Client: My target is 8-oxo-dGTP diphosphatase from Planctomycetota.

Target sequence: MRSVISGSTFQKNSTTLVIMNDSQRASERNEQQVAVAVIHFKDLVLVGRRPPGRPWAGYLEFPGGRLQPGESWQEAAQREALEETGLSVTIEAHLLTVHADYDYGRLEIRFFSAVPAAESLPTPRAPFFWLDIARLLPEDFPPANAAVIAQLRQRLLSQR

Starting minibinder: RRKKREEYFLSQSKEDRKRLSRLLAKAAAAMIKEGVVTFPFNFKSDKTGREVMADMYEMMKPHLTEEEREWMEDLLKK

This is the structural model for those sequences.
């Protein structure tokens, strides 16, 4: 989500969901759906490093966030990718689904493969960077995310 | 007292954290190959990091070797 500067208005910072993260945010209504964009270009995949001072600092994450009312899964993944990384993407396929129970409700998280709209390797906004898919390692993600990383890597490689 | 999940995981040695992550990924991959299409996790606030990890272990246990199970059980004891 983009920050709106000139107005005083309520706004949400863009967020990347860590599956194991215990959300401290005020309960988001009944929105129980999160879209995650697994953006790749040739043998590279886009990941971000969580900054110091935040939960799971130094661990990797993918861009993503909650669906807005009336939004499709693909639209949400595309919007979150643009808002968080600056990249316009085309959604390719649904890779995997995770369900997680939290005090505020049950979360359905869907991971989608996506490719940049650009013909050459685009430059993402920090803290996102391009990582060799061969270096997409479970140990670089929080433990619950780690559980799905090997499968995500396998699905990305099999699409080639 | 419920310990934050991040604190529980990070209290383990770097090598133990790496092995844990690799074992979770291995078991999850095997489950997916056998037709598991979703992973139901319980992160409600009355669960500690140890309890969440124990839940994950129980789900993945059938896909681990005996040595890996013993290692995980030792890790969960402390």

Consultant: All structures and binding changes here are computed predictions, not measurements.

Client: Does Ala25Leu+Phe43Arg in the binder increase binding, decrease it or leave it unchanged?

Consultant: Predicted binding decreases sharply. Binder Ala25 originally rests on target Pro138, and Phe43 on target Ile19, Met20, Ala100 and Tyr102. The variant has no reliable pose, so crowding and misplaced charge are only possible explanations.

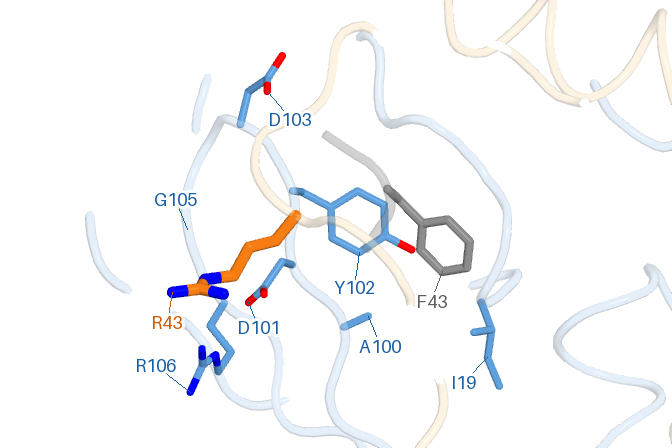
Phe43Arg overlaid on the earlier pose, with the old side chain gray, the new orange, and target residues including Ala100 and Tyr102 blue. In every panel, a dashed line is a polar contact in that particular model; the text counts only contacts that most of the models share.

Client: Is binding impaired by Ala28Leu+Thr38Val?

Consultant: Yes, severely, in the prediction. Binder Ala28, in helix 2, meets target Ala147, and Thr38, on the strand, meets target His99. The variant cannot be placed confidently; leucine may be too bulky, but neither mutation is isolated.

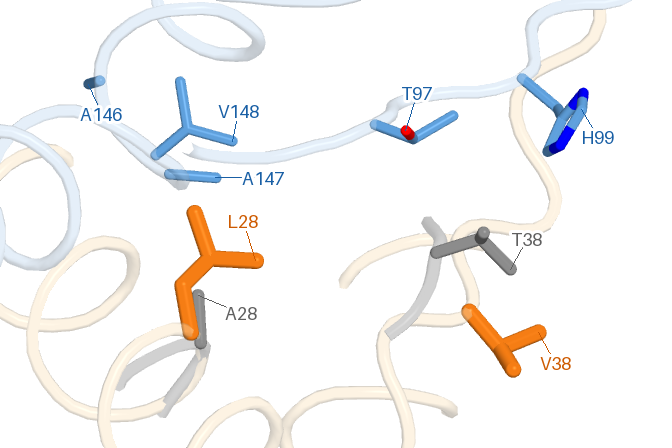
Ala28Leu+Thr38Val overlaid on the earlier pose, near target His99 and Ala147.

Client: Is it correct that Glu6Asp+Arg17Ala outperforms the running best?

Consultant: No, it is predicted to underperform badly. Binder Glu6 lies against target Pro55 and Trp56, hydrogen-bonding to the latter's backbone, while Arg17 grazes target Tyr59. Shorter aspartate might not reach, though no dependable pose shows this.

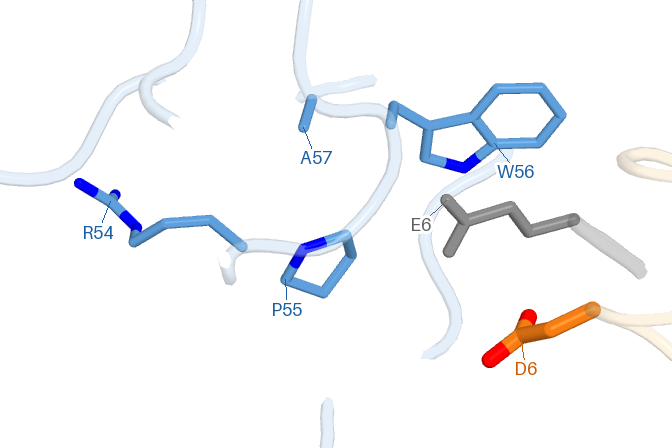
Glu6Asp overlaid on the earlier pose, near target Pro55 and Trp56.

Client: Does Arg5Phe make the binder stick better?

Consultant: Yes, predicted binding improves greatly, making this the running best. In helix 1, Arg5 touched target Met20 and formed a salt bridge with Asp22; phenylalanine instead meets target Trp56 and Pro143, whose rings probably suit an aromatic partner. The pose shifts: binder Gly35 gains a backbone hydrogen bond with target Thr97, while binder Phe41 loses one with target His99.

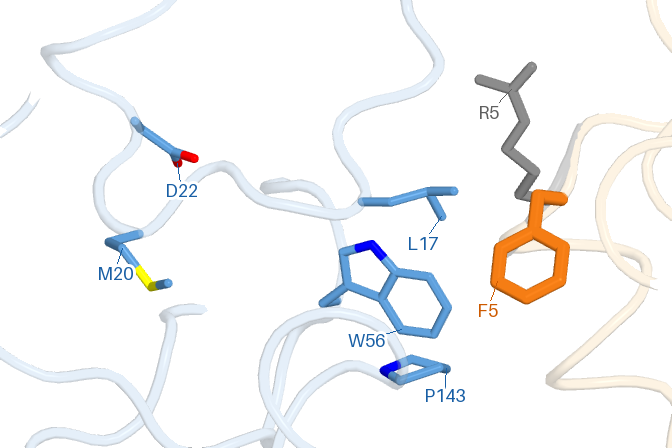
Arg5Phe with target Met20, Asp22, Trp56 and Pro143.

Client: How would you classify the effect of Ser21Asn+Phe39Leu?

Consultant: Predicted binding is essentially unchanged, so neither is kept. Binder Asn21 adds a hydrogen bond to target Phe141's backbone. Leu39 retains phenylalanine's contacts with target Val98, His99 and Ala147, suggesting that a smaller hydrophobic group can serve.

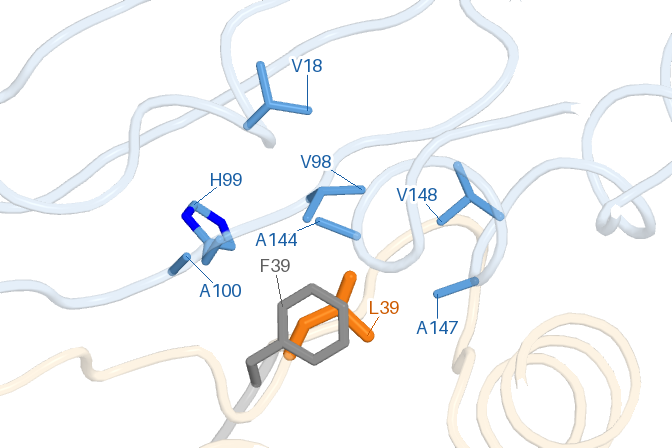
Phe39Leu with target Val98, His99 and Ala147.

Client: Does Phe43His impair binding?

Consultant: No, predicted binding is preserved, though the running best stays. This binder loop position gives up packing against target Leu17 and Tyr102 and backbone bonds with Asp101 and Asp103, leaving only glancing contacts. The contacts don't explain why that costs so little.

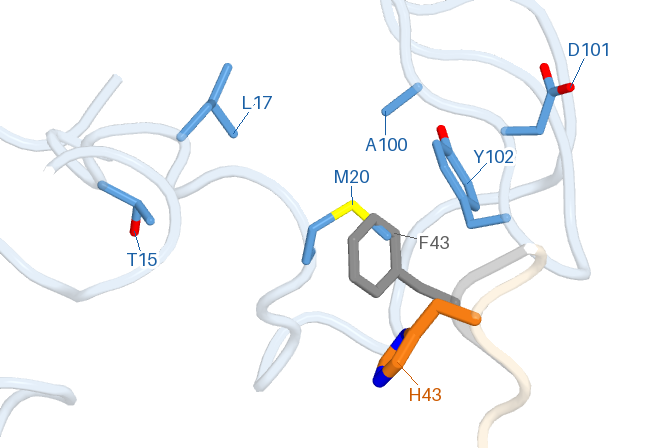
Phe43His with target Leu17, Asp101 and Tyr102.

Client: Would Gly35Leu outperform the running best?

Consultant: No, it is predicted to fall far behind. This loop residue keeps its backbone bond with target Thr97 and reaches target Arg155, but binder Val36 loses its packing against Thr97. Glycine may allow a backbone shape that leucine strains.

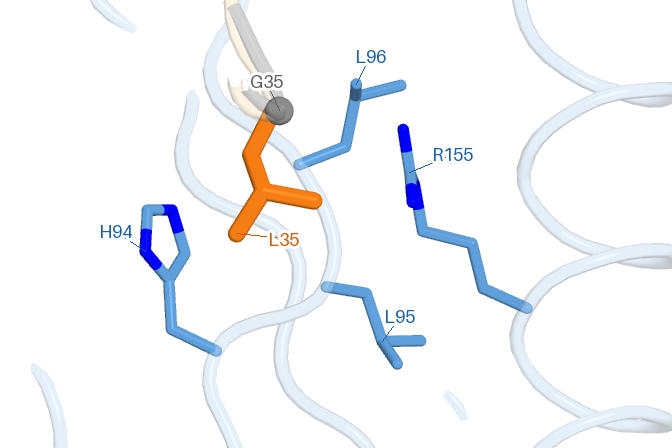
Gly35Leu with target Leu96 and Arg155.

Client: Does Leu10Glu+Gly35Tyr give a tighter hold?

Consultant: No, modelled binding is much worse. Binder Glu10 hydrogen-bonds to target Tyr59 but loses leucine's contact with Trp56. Tyr35 reaches target Arg155, and binder Val36 again loses its packing, so replacing glycine may be enough to explain the drop.

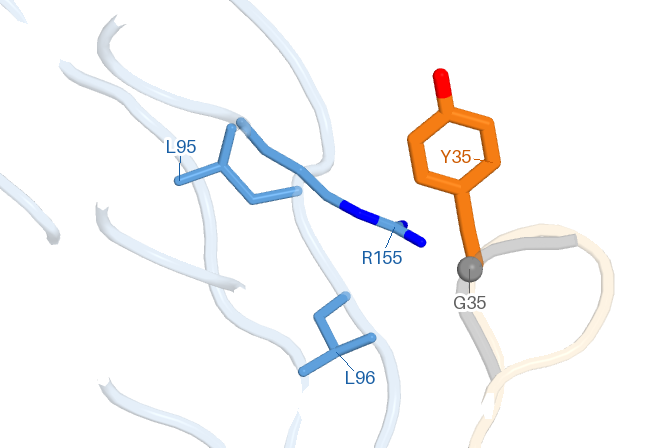
Gly35Tyr with target Leu95, Leu96 and Arg155.

Client: Is binding increased, decreased or unchanged with Leu20Phe+Val37Ile?

Consultant: Increased, by prediction, and both mutations carry forward. In helix 2, Phe20 brushes target Pro143, where leucine had no lasting contact. Binder Ile37 keeps valine's packing against target Val98 and backbone bonds with Thr97 and His99. Extra hydrophobic bulk may help, but neither mutation can be credited alone.

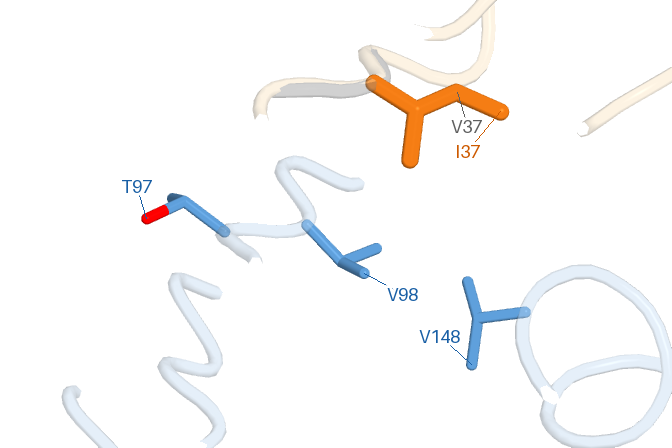
Val37Ile with target Thr97, Val98 and Val148.

Client: Is binding weakened by Phe9Leu+Leu10Tyr?

Consultant: Yes, it is predicted to weaken. Both helix 1 positions keep their target partners: Trp56 and Pro143 for residue 9, Trp56 and Tyr59 for residue 10. The contacts give no clear reason, though leucine may cover those rings less fully than phenylalanine.

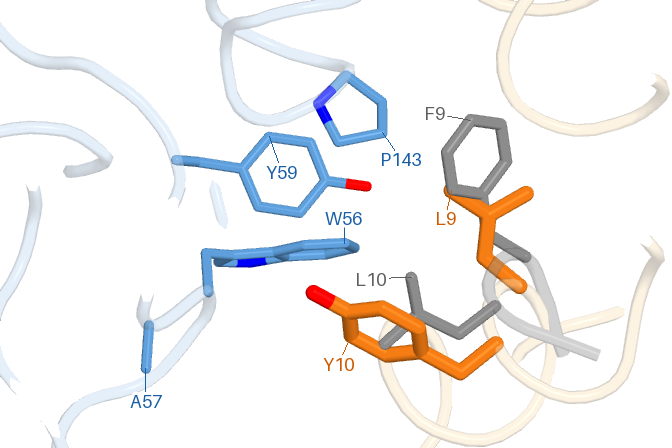
Phe9Leu+Leu10Tyr with target Trp56, Tyr59 and Pro143.

Client: Is it fair to say Glu6Lys+Arg17Met beats the running best?

Consultant: No, it underperforms in the prediction. Binder Lys6 still touches target Trp56 but loses the backbone hydrogen bond and the Pro55 contact, while Met17 makes no stable contact. Lysine cannot accept a hydrogen bond as glutamate does, which may matter here.

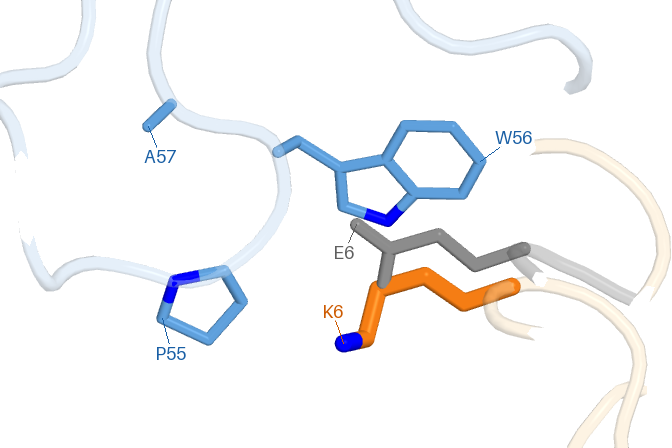
Glu6Lys with target Pro55 and Trp56.

Client: In your view, does Phe9Leu+Ala29Thr improve binding?

Consultant: No, predicted binding is far worse. Binder Leu9 retains target Trp56 and Pro143, and residue 29 still only skims target Gln151. However, binder Phe5 loses both its partners, suggesting that the pair unsettles helix 1.

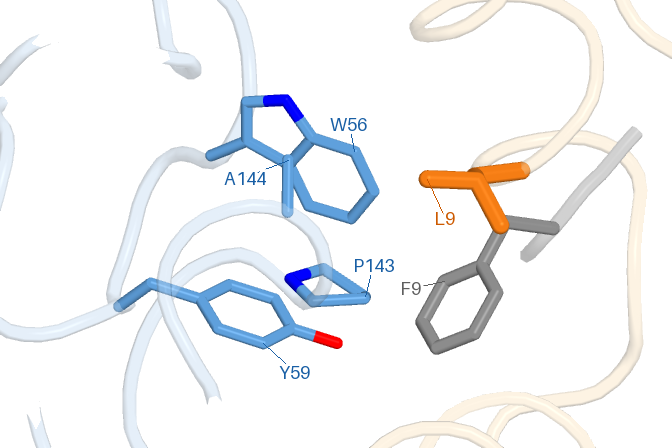
Phe9Leu with target Trp56, Tyr59 and Pro143.

Client: Which way does Lys3Thr+Ile37Val move binding?

Consultant: Predicted binding increases, giving a new running best. Binder Thr3 settles against target Tyr102, whereas lysine had no consistent partner. The restored Val37 keeps its backbone bond with target Thr97 but loses the Val98 and His99 contacts. Threonine's new packing may outweigh that, though the mutations aren't separated.

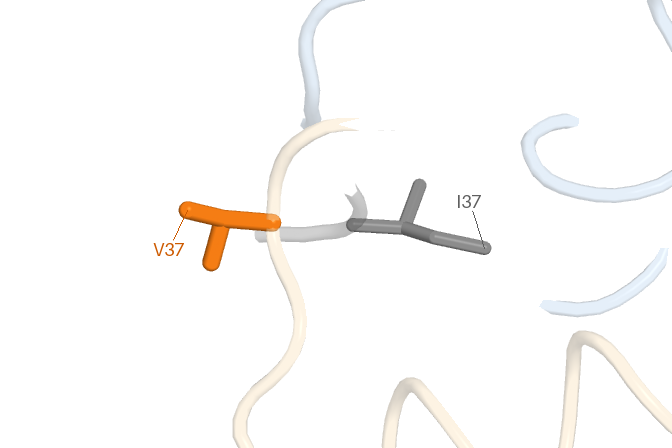
Ile37Val, with the old binder overlaid on the new pose.

Client: Is binding impaired by Thr38Gln+Phe41Gln?

Consultant: Yes, computed binding is impaired. Both strand residues keep their contacts and add hydrogen bonds, Gln38 to target His99 and Gln41 to target Ala144's backbone. Those bonds may not repay the cost of burying a polar amide where phenylalanine met target Val98 and Ala144.

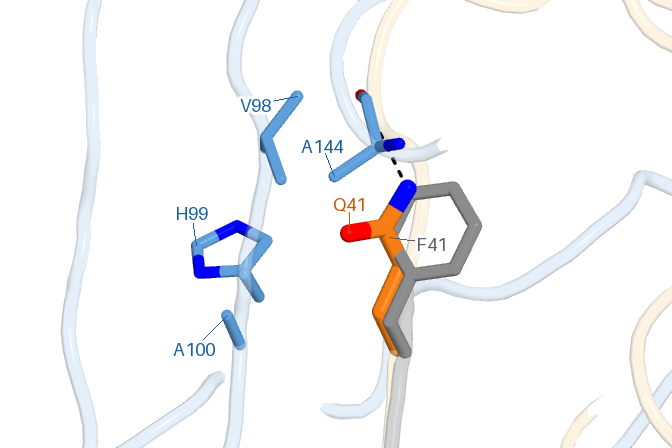
Phe41Gln near target Val98 and Ala144, with the old binder overlaid on the new pose.

Client: Does Leu24Met outperform the running best?

Consultant: No, predicted performance is on par, so leucine stays. Either side chain reaches from helix 2 to target Pro143 and Ala146, a patch that seems to accept hydrophobic groups of similar size.

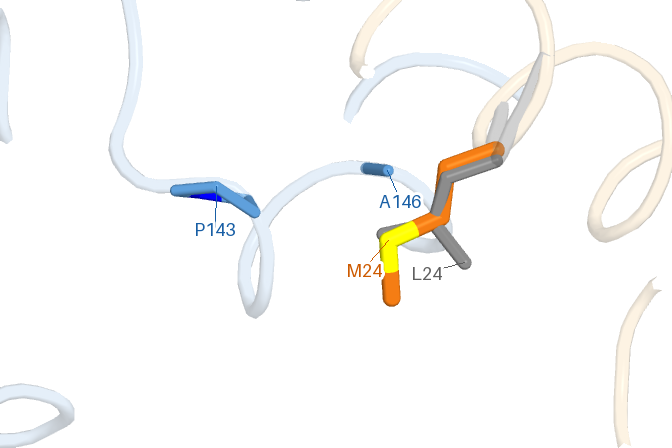
Leu24Met with target Pro143 and Ala146.

Client: Would Phe9Leu+Phe20Trp make the binder stick better?

Consultant: No, it is expected to bind much worse. Binder Trp20 engages target Pro143 more fully and Leu9 keeps its partners, but the pose shifts and binder Phe5 leaves target Trp56 and Pro143. Either a smaller residue 9 or a larger residue 20 could be responsible.

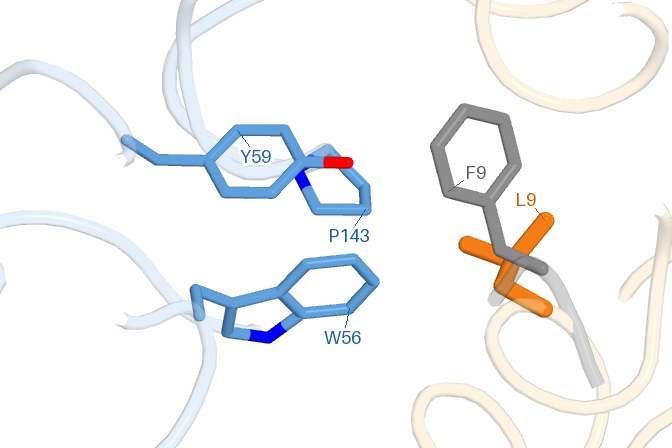
Phe9Leu beside target Trp56, Tyr59 and Pro143.

Client: How would you classify binding with Phe41Arg+Ser45His?

Consultant: Greatly decreased, in the prediction. Binder residue 41 loses packing against target Val98 and Ala144 and backbone bonds with His99 and Asp101. Residue 45 loses its hydrogen bonds to target Asp103, and the pose moves. A charge at that hydrophobic site plausibly disrupts strand pairing, though histidine may contribute.

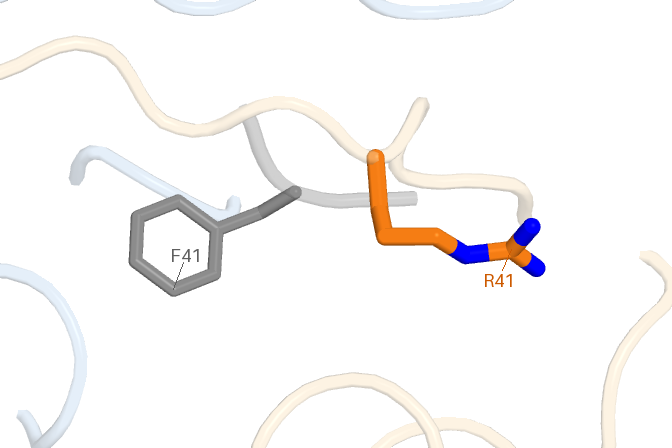
Phe41Arg, with the old binder overlaid on the new pose.

Client: Does Phe9Trp impair binding?

Consultant: No, predicted binding holds level, and phenylalanine stays. Binder Trp9 keeps target Trp56 and Pro143 and hydrogen-bonds to Tyr59, but binder Leu10 loses its packing, perhaps cancelling the gain.

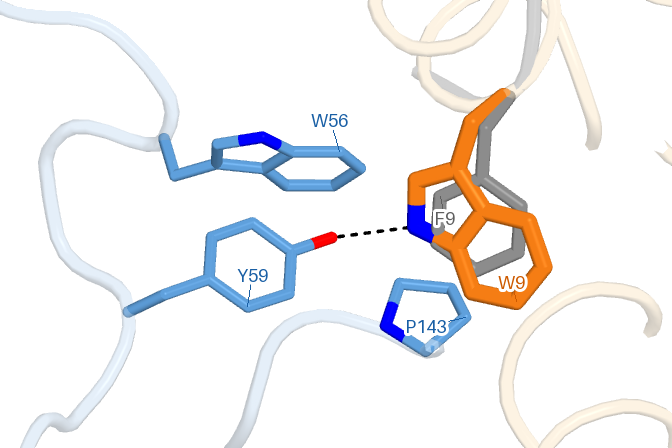
Phe9Trp with target Trp56, Tyr59 and Pro143.

Client: Which design is best overall?

Consultant: The one carrying Lys3Thr+Arg5Phe+Leu20Phe, which has a confidently modelled interface and is predicted to bind far better than the start.

Its sequence: RRTKFEEYFLSQSKEDRKRFSRLLAKAAAAMIKEGVVTFPFNFKSDKTGREVMADMYEMMKPHLTEEEREWMEDLLKK

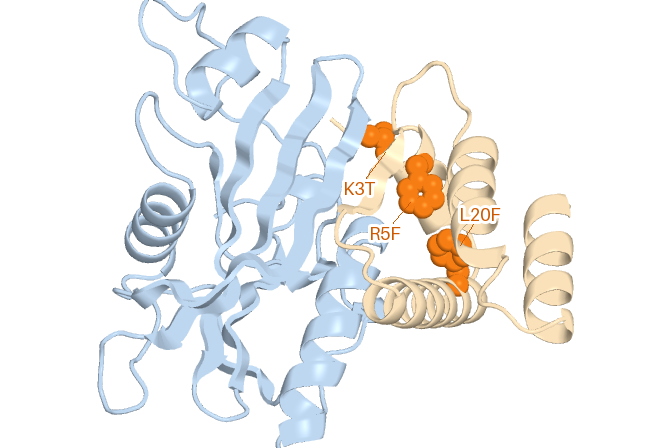
The final complex, target pale blue and binder pale orange, with Lys3Thr+Arg5Phe+Leu20Phe as orange spheres.

Client: What does this target want from a binder?

Consultant: The predictions favor aromatic side chains at binder positions 5 and 9, against target Trp56 and Pro143. Phe5 has the clearest support. Position 9 tolerates tryptophan, while every variant with leucine there loses ground, always alongside another mutation. Nearby, binder Glu6 seems useful for its hydrogen bond, and position 24 takes leucine or methionine.

They also favor backbone pairing along target Thr97, His99 and Asp101, with a hydrophobic residue at binder position 39, phenylalanine at 41 and glycine at 35. Binder Thr3 and Phe20 each come from a successful pair, so their individual worth is uncertain.

The predictions argue against bulk at binder position 35 and, on paired evidence only, against enlarging Ala25 or Ala28, placing polar or charged groups at 41, or putting arginine at 43. Extra hydrogen bonds alone do not reliably improve predicted binding.